# Fitting a helical minibinder to an acylphosphatase

This site on an acylphosphatase from Microbacteriaceae poses a mixed chemical problem. Glycine-rich loops offer little but backbone, a neighboring helix carries aromatic rings, and several arginines add positive charge. A 94-residue minibinder has to accommodate them all at once.

Target sequence: MRFVRVIVRGRVQGVGFRWFARSMAQEHDVSGWVRNRPDGSVEAELCGTADAVDAVLAALRRGPAGAHVRTVESEDATGTPSAGFEIRPTD

Starting binder: MKKALKEFRKLVEKVEDEKIKKLLFEAADAIENGEKERVNRLMNSINKEIGRVEAENGDEKLEIYLHRSGTFALLDKLLDEFLMEQRRKAAAAQ

Modelled complex:
Amino acid sequence: MRFVRVIVRGRVQGVGFRWFARSMAQEHDVSGWVRNRPDGSVEAELCGTADAVDAVLAALRRGPAGAHVRTVESEDATGTPSAGFEIRPTD
Amino acid sequence: MKKALKEFRKLVEKVEDEKIKKLLFEAADAIENGEKERVNRLMNSINKEIGRVEAENGDEKLEIYLHRSGTFALLDKLLDEFLMEQRRKAAAAQ
Repeated sequence: MRFVRVIVRGRVQGVGFRWFARSMAQEHDVSGWVRNRPDGSVEAELCGTADAVDAVLAALRRGPAGAHVRTVESEDATGTPSAGFEIRPTD
Repeated sequence: MKKALKEFRKLVEKVEDEKIKKLLFEAADAIENGEKERVNRLMNSINKEIGRVEAENGDEKLEIYLHRSGTFALLDKLLDEFLMEQRRKAAAAQ
């Protein structure tokens, strides 16, 4: 079970990135959340098996159509796993 | 939101791919009507359909157009406003 915090930078807002992240998380049975940050980055929290989290991270590096992902930074995190994957408002 | 929805629909009228255009109009309708689960389904469908079209065509022209025209930027702004309004309605219903 991996629990990671993720920061995605690049041209990643205004391109449906949060909905793409949710779709990939659901496909791989990963829980957590995603939100836009005011600085233009996308922040997410991913919780699932190591393989599932790695698959979602790979998908985030590719991004949806319209995105140009420059970096995906991840670090181990702690917290309470959610039952699903939530899109949060920009914060 | 009404002004942003009107502008979004104007941009969507110019989208050349008919299936993407239809999905974007449906998303505008779902946003306007407060249909949260429908909005979720439509955004997933839109993302998947764009990917399918671009994989089939071997280029990213549709995606680049949607970004440069401001269509995606306005949709994302509408989604933020939609999510905030849904939270406000939930709080007021107590």

Every gain, loss and neutral effect below, like every structure, is a computational estimate rather than a measurement. Each variant is compared with the reference, the best design so far.

## 1. N44T

The N44T variant shows essentially unchanged predicted binding. With either residue at this position in helix 3, the binder cannot be placed reliably on the target, so there are no contacts to interpret. The start remains the reference.

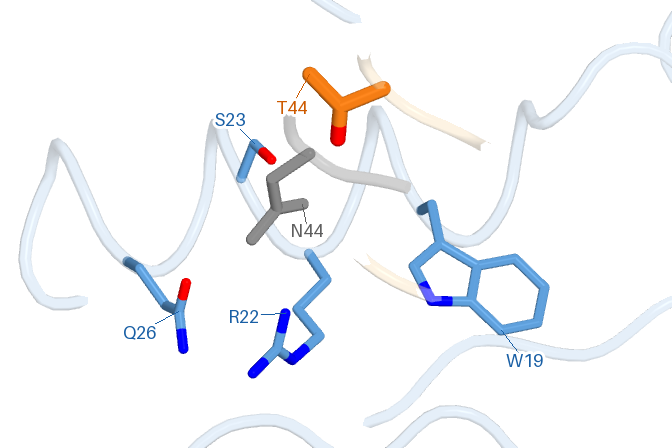
N44T near target W19, R22, S23 and Q26, with the old side chain gray, the new one orange and target residues blue. These views use one predicted model apiece and draw its polar contacts as dashes; a bond that most other predictions lack is treated as absent in the text.

## 2. E63S

E63S, in helix 4, is predicted to favor binding and is carried forward. The binder now has a well-defined placement, with its S63 just grazing target G66. A small, neutral side chain probably fits beside this loop more easily than a long, charged one.

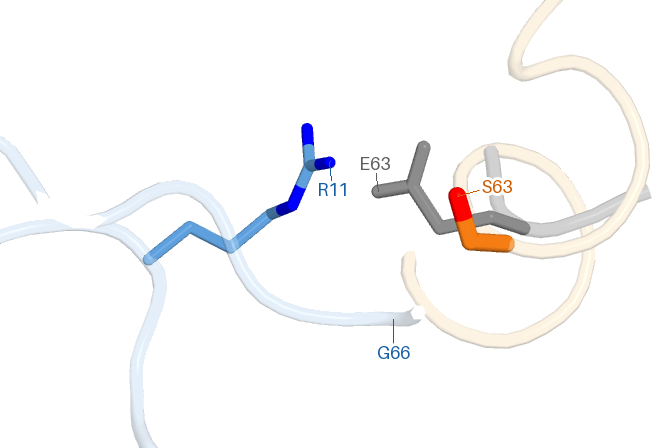
E63S near target R11 and G66, with the old binder laid onto the new pose.

## 3. R87E

R87E weakens predicted affinity and is dropped. Both side chains rest against target P89 from helix 5, but glutamate loses the arginine's salt bridge to target E86. Putting an acid near that carboxylate plausibly adds repulsion.

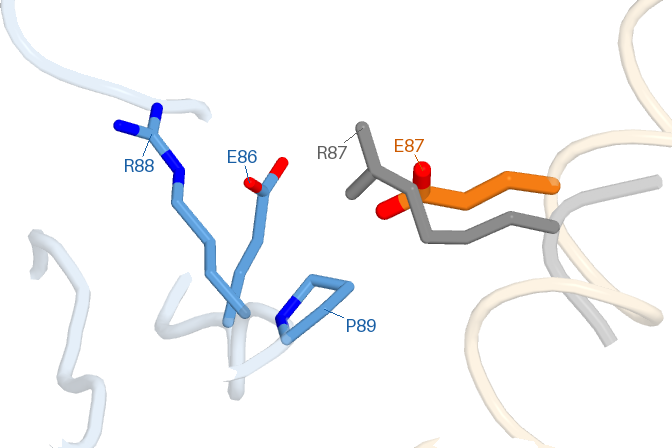
R87E near target E86, R88 and P89.

## 4. N40V

Computed affinity decreases following N40V, so asparagine stays. Binder N40, in helix 3, hydrogen-bonds to target W19 and lies against target R22. Valine touches W19 but keeps neither interaction, suggesting that nonpolar contact is a poor substitute here.

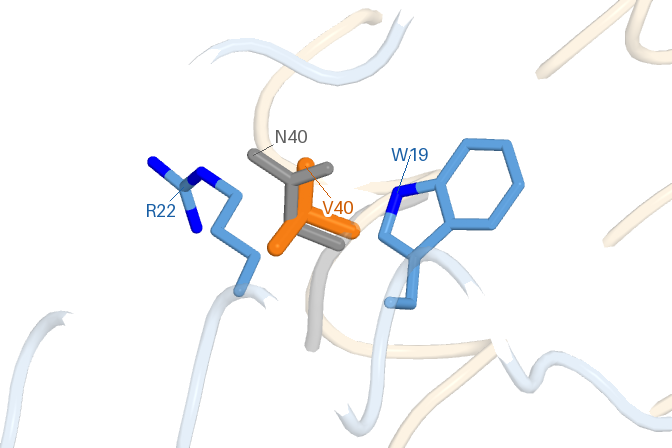
N40V near target W19 and R22.

## 5. I64E

Modelled binding after I64E is stronger, and this variant becomes the reference. Isoleucine at this helix 4 position makes no lasting contact, whereas glutamate forms a salt bridge with target R11. Binder E60 also gains a hydrogen bond to target H68, so the benefit may extend beyond the new charge pair.

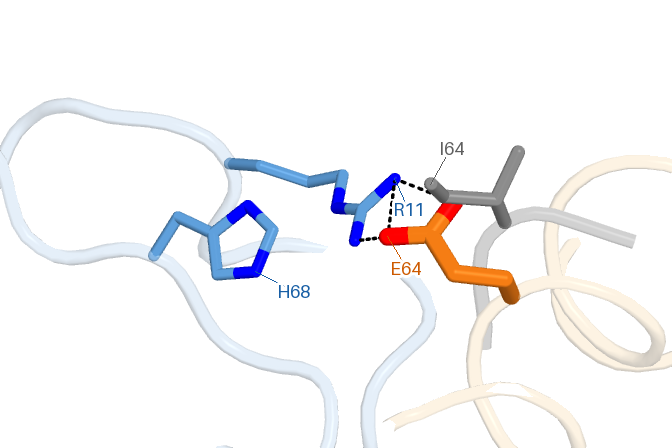
I64E near target R11 and H68.

## 6. M43Y

The M43Y variant shows sharply reduced predicted binding and is set aside. Binder M43, in helix 3, lies against target W19; with tyrosine, the complex no longer has a reliable arrangement. Flexible methionine can presumably mold itself to the indole where a rigid ring cannot.

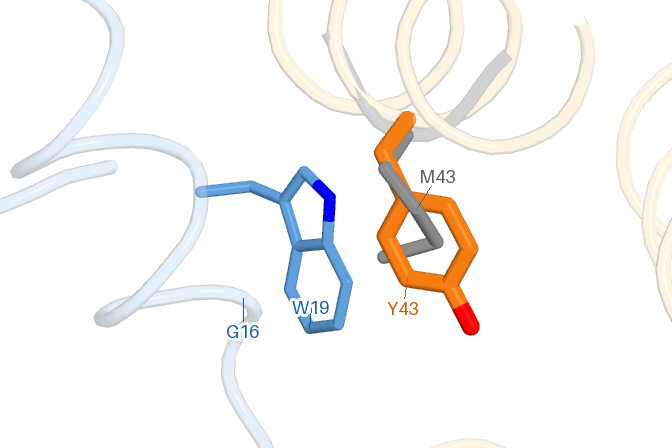
M43Y near target G16 and W19, with the variant laid onto the earlier design's pose.

## 7. F72M

F72M appears highly favorable to modelled binding, and joins E63S+I64E in the reference. Phenylalanine in helix 5 presses against target G14 and V15, while methionine only skims these residues and G16. Lighter contact is better here, perhaps because the ring crowds the loop and hinders the seating of the rest of the binder.

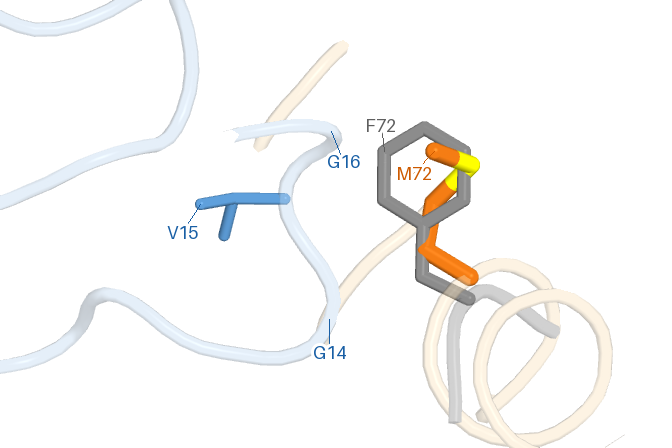
F72M near target G14, V15 and G16.

## 8. S63E

S63E, which restores the starting residue, greatly weakens predicted affinity, and serine is retained. Serine brushes target A65 and G66; glutamate sits more firmly against G66 and forms a salt bridge with target R11. Glutamate fares worse than serine with or without binder E64 next door, so the likely cost is crowding or desolvation at the loop, which the salt bridge fails to repay.

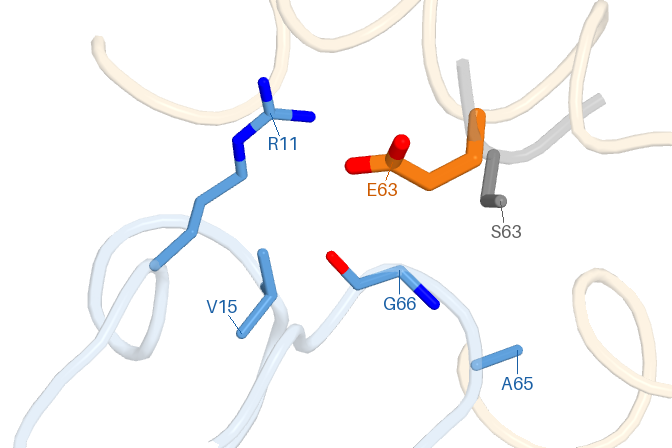
S63E near target R11, V15, A65 and G66.

## 9. S45R

Computed affinity is maintained following S45R. Neither side chain at this helix 3 position engages the target steadily, which probably explains the indifference to size and charge. The reference keeps serine.

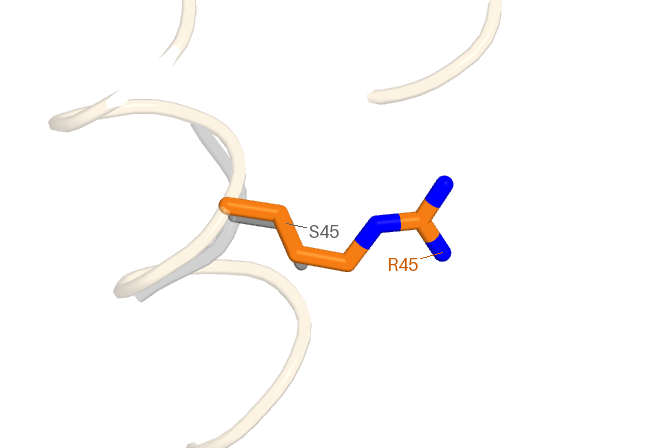
S45R, with no target residue close enough to be drawn.

## 10. R87M

Predicted binding after R87M is about the same, and the replacement is not adopted. In the current reference, binder R87 leans on target P89 without the earlier salt bridge. Methionine preserves that contact, apparently standing in for the arginine's aliphatic stem.

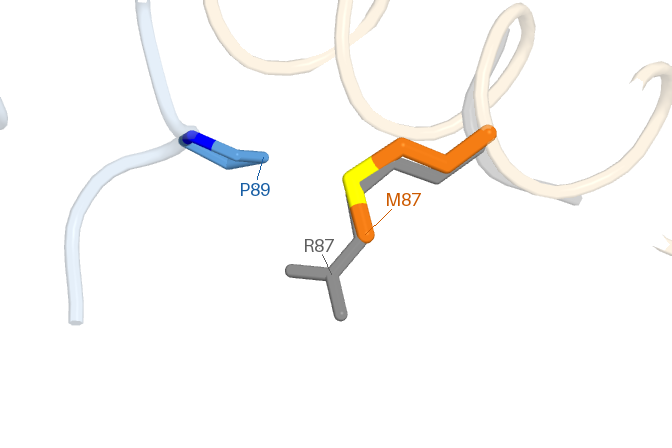
R87M near target P89.

## 11. R87Y

The R87Y variant shows little change in modelled binding, leaving the reference as it is. Tyrosine also rests on target P89. Binder D80 loses its hydrogen bond to the backbone of target T90, with no evident net cost.

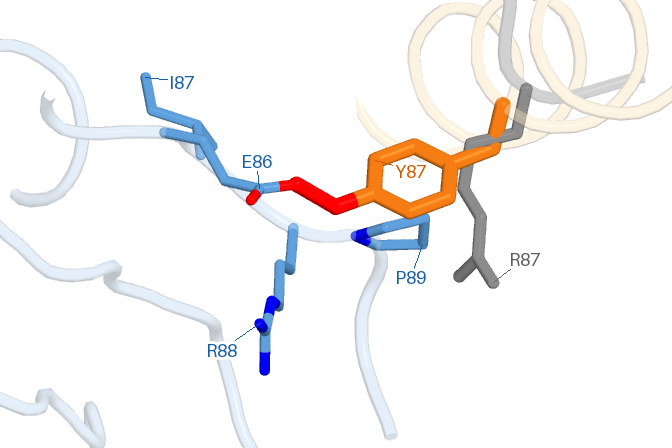
R87Y near target E86, I87, R88 and P89.

## 12. R87I

R87I seems inconsequential for predicted binding, so arginine stays. Branched isoleucine maintains the contact with target P89, as flexible and aromatic side chains do. This tolerance of shape suggests that negative charge is what penalizes R87E.

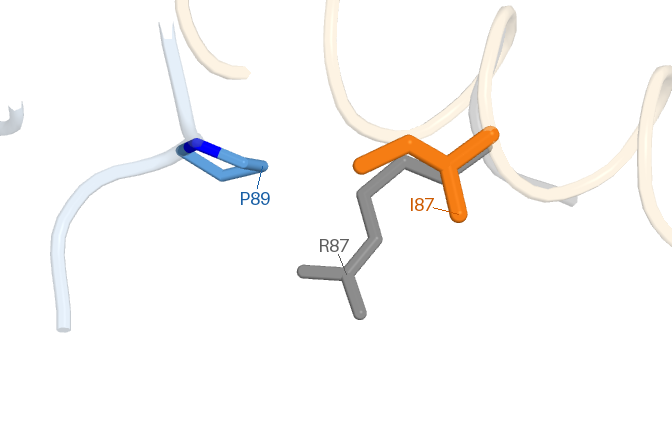
R87I near target P89.

## 13. N40W

N40W severely weakens computed affinity and is rejected. Tryptophan touches target W19 and R22, as asparagine does in this reference, but loses the hydrogen bond to W19. Meanwhile, target G14 gains packing from binder M72 and loses it from binder D76, hinting that the bulky ring shifts the interface. Together with N40V, this argues for a compact hydrogen-bonding side chain.

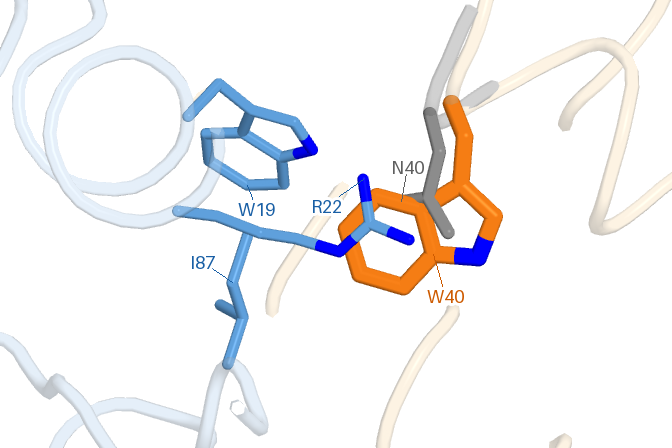
N40W near target W19, R22 and I87.

## 14. E64A

Predicted affinity decreases following E64A, so glutamate is kept. Alanine gives up the salt bridge to target R11 and finds no stable contact of its own. Binder M72 gains packing against target G14, apparently too little to compensate. With both alanine and isoleucine inferior, the carboxylate is probably what matters.

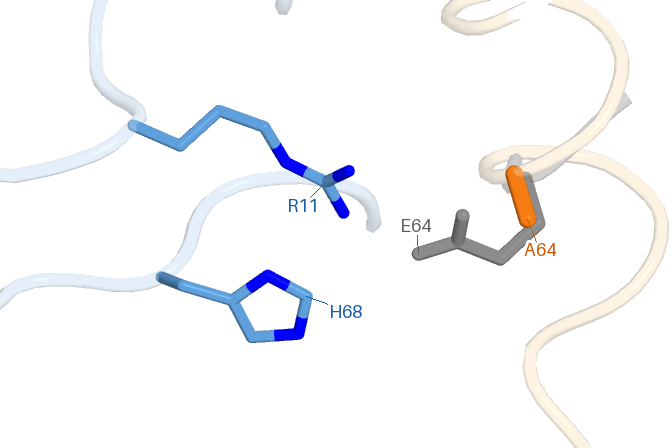
E64A near target R11 and H68.

## 15. L79F

Modelled binding after L79F is much weaker, and leucine stays. From helix 5, phenylalanine keeps the contact with target W19 and also reaches target I87, while binder L75 comes against W19. However, binder N40 loses both its hydrogen bond and its packing with W19, and binder E60 loses its bond to target H68. The larger ring seems to gain local contact at the expense of interactions on other helices.

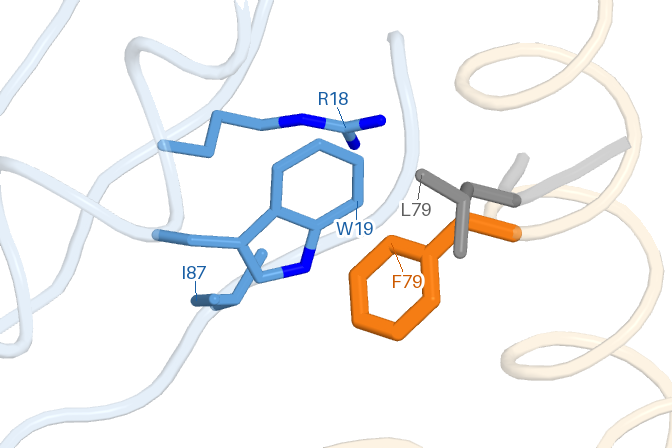
L79F near target R18, W19 and I87.

## 16. N47Q

The N47Q variant shows reduced predicted binding and is not carried forward. Binder N47, in helix 3, nestles against target G16 and hydrogen-bonds to its backbone. Glutamine keeps that bond and adds one to target F20, but its packing moves from G16 to F20. The contacts alone do not explain the loss, though the shorter amide may fit the loop better.

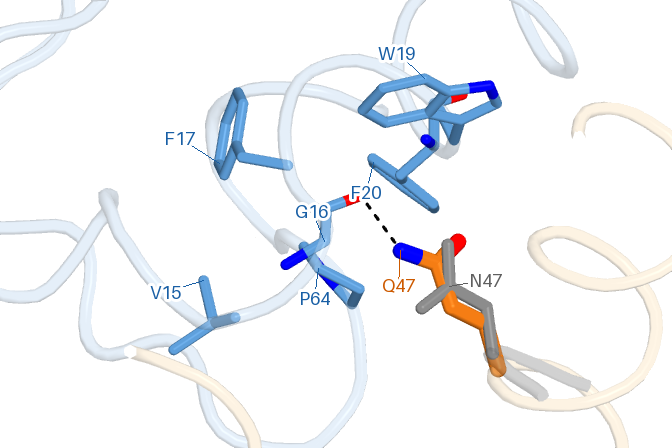
N47Q near target V15, G16, F17, W19, F20 and P64.

## 17. L79A

L79A is predicted to be unfavorable to binding, and the reference stands. Alanine still touches target W19, but its methyl group presumably covers less of the ring. Leucine thus outperforms both a smaller and a larger side chain.

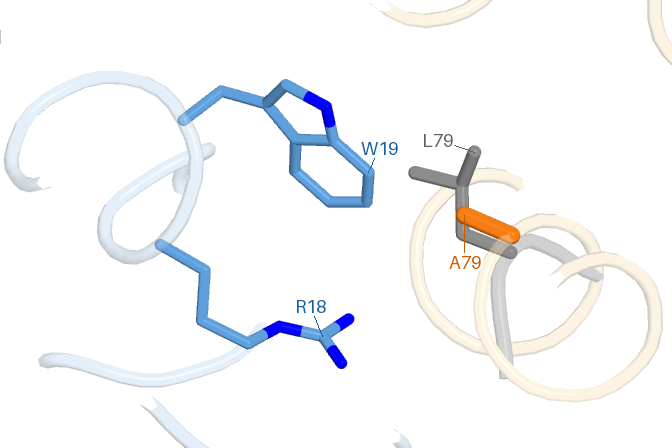
L79A near target R18 and W19.

## The resulting design

The best design is E63S+I64E+F72M, which has a confidently modelled interface and is predicted to bind far better than the start.

Final sequence: MKKALKEFRKLVEKVEDEKIKKLLFEAADAIENGEKERVNRLMNSINKEIGRVEAENGDEKLSEYLHRSGTMALLDKLLDEFLMEQRRKAAAAQ

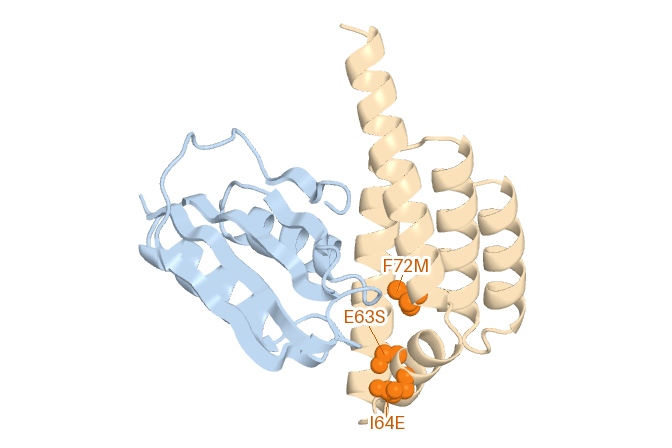
The whole final complex, with the target pale blue, the binder pale orange and the side chains of E63S+I64E+F72M as orange spheres.

## What this target wants from a binder

The predictions favor carefully sized side chains around target W19: flexible methionine at binder position 43, leucine at 79 and a hydrogen-bonding asparagine at 40. The aromatic replacement tried at each carries a large predicted penalty.

Beside the target's glycine-containing loops, they favor restraint: binder S63 over glutamate, M72 over phenylalanine and N47 over glutamine. Added contact there, even a salt bridge, need not help.

Acids are favored where they meet the target's arginines from a suitable position. The clearest case is target R11, which is better served from binder position 64 than from 63. In the final model, binder D76 and D80 also pair with target R18, with D76 hydrogen-bonding to target G14 and N36, and D80 to target T90. Binder E60 bonds to target H68, binder I50 and H67 rest on target A65 and R11 respectively, and binder L83 and M84 cover the patch formed by target I87 and P89. These supporting positions are not varied, so their individual worth is untested.

Binder position 45 tolerates arginine, and position 87 accepts several shapes against target P89, although the predictions advise against an acid there, close to target E86.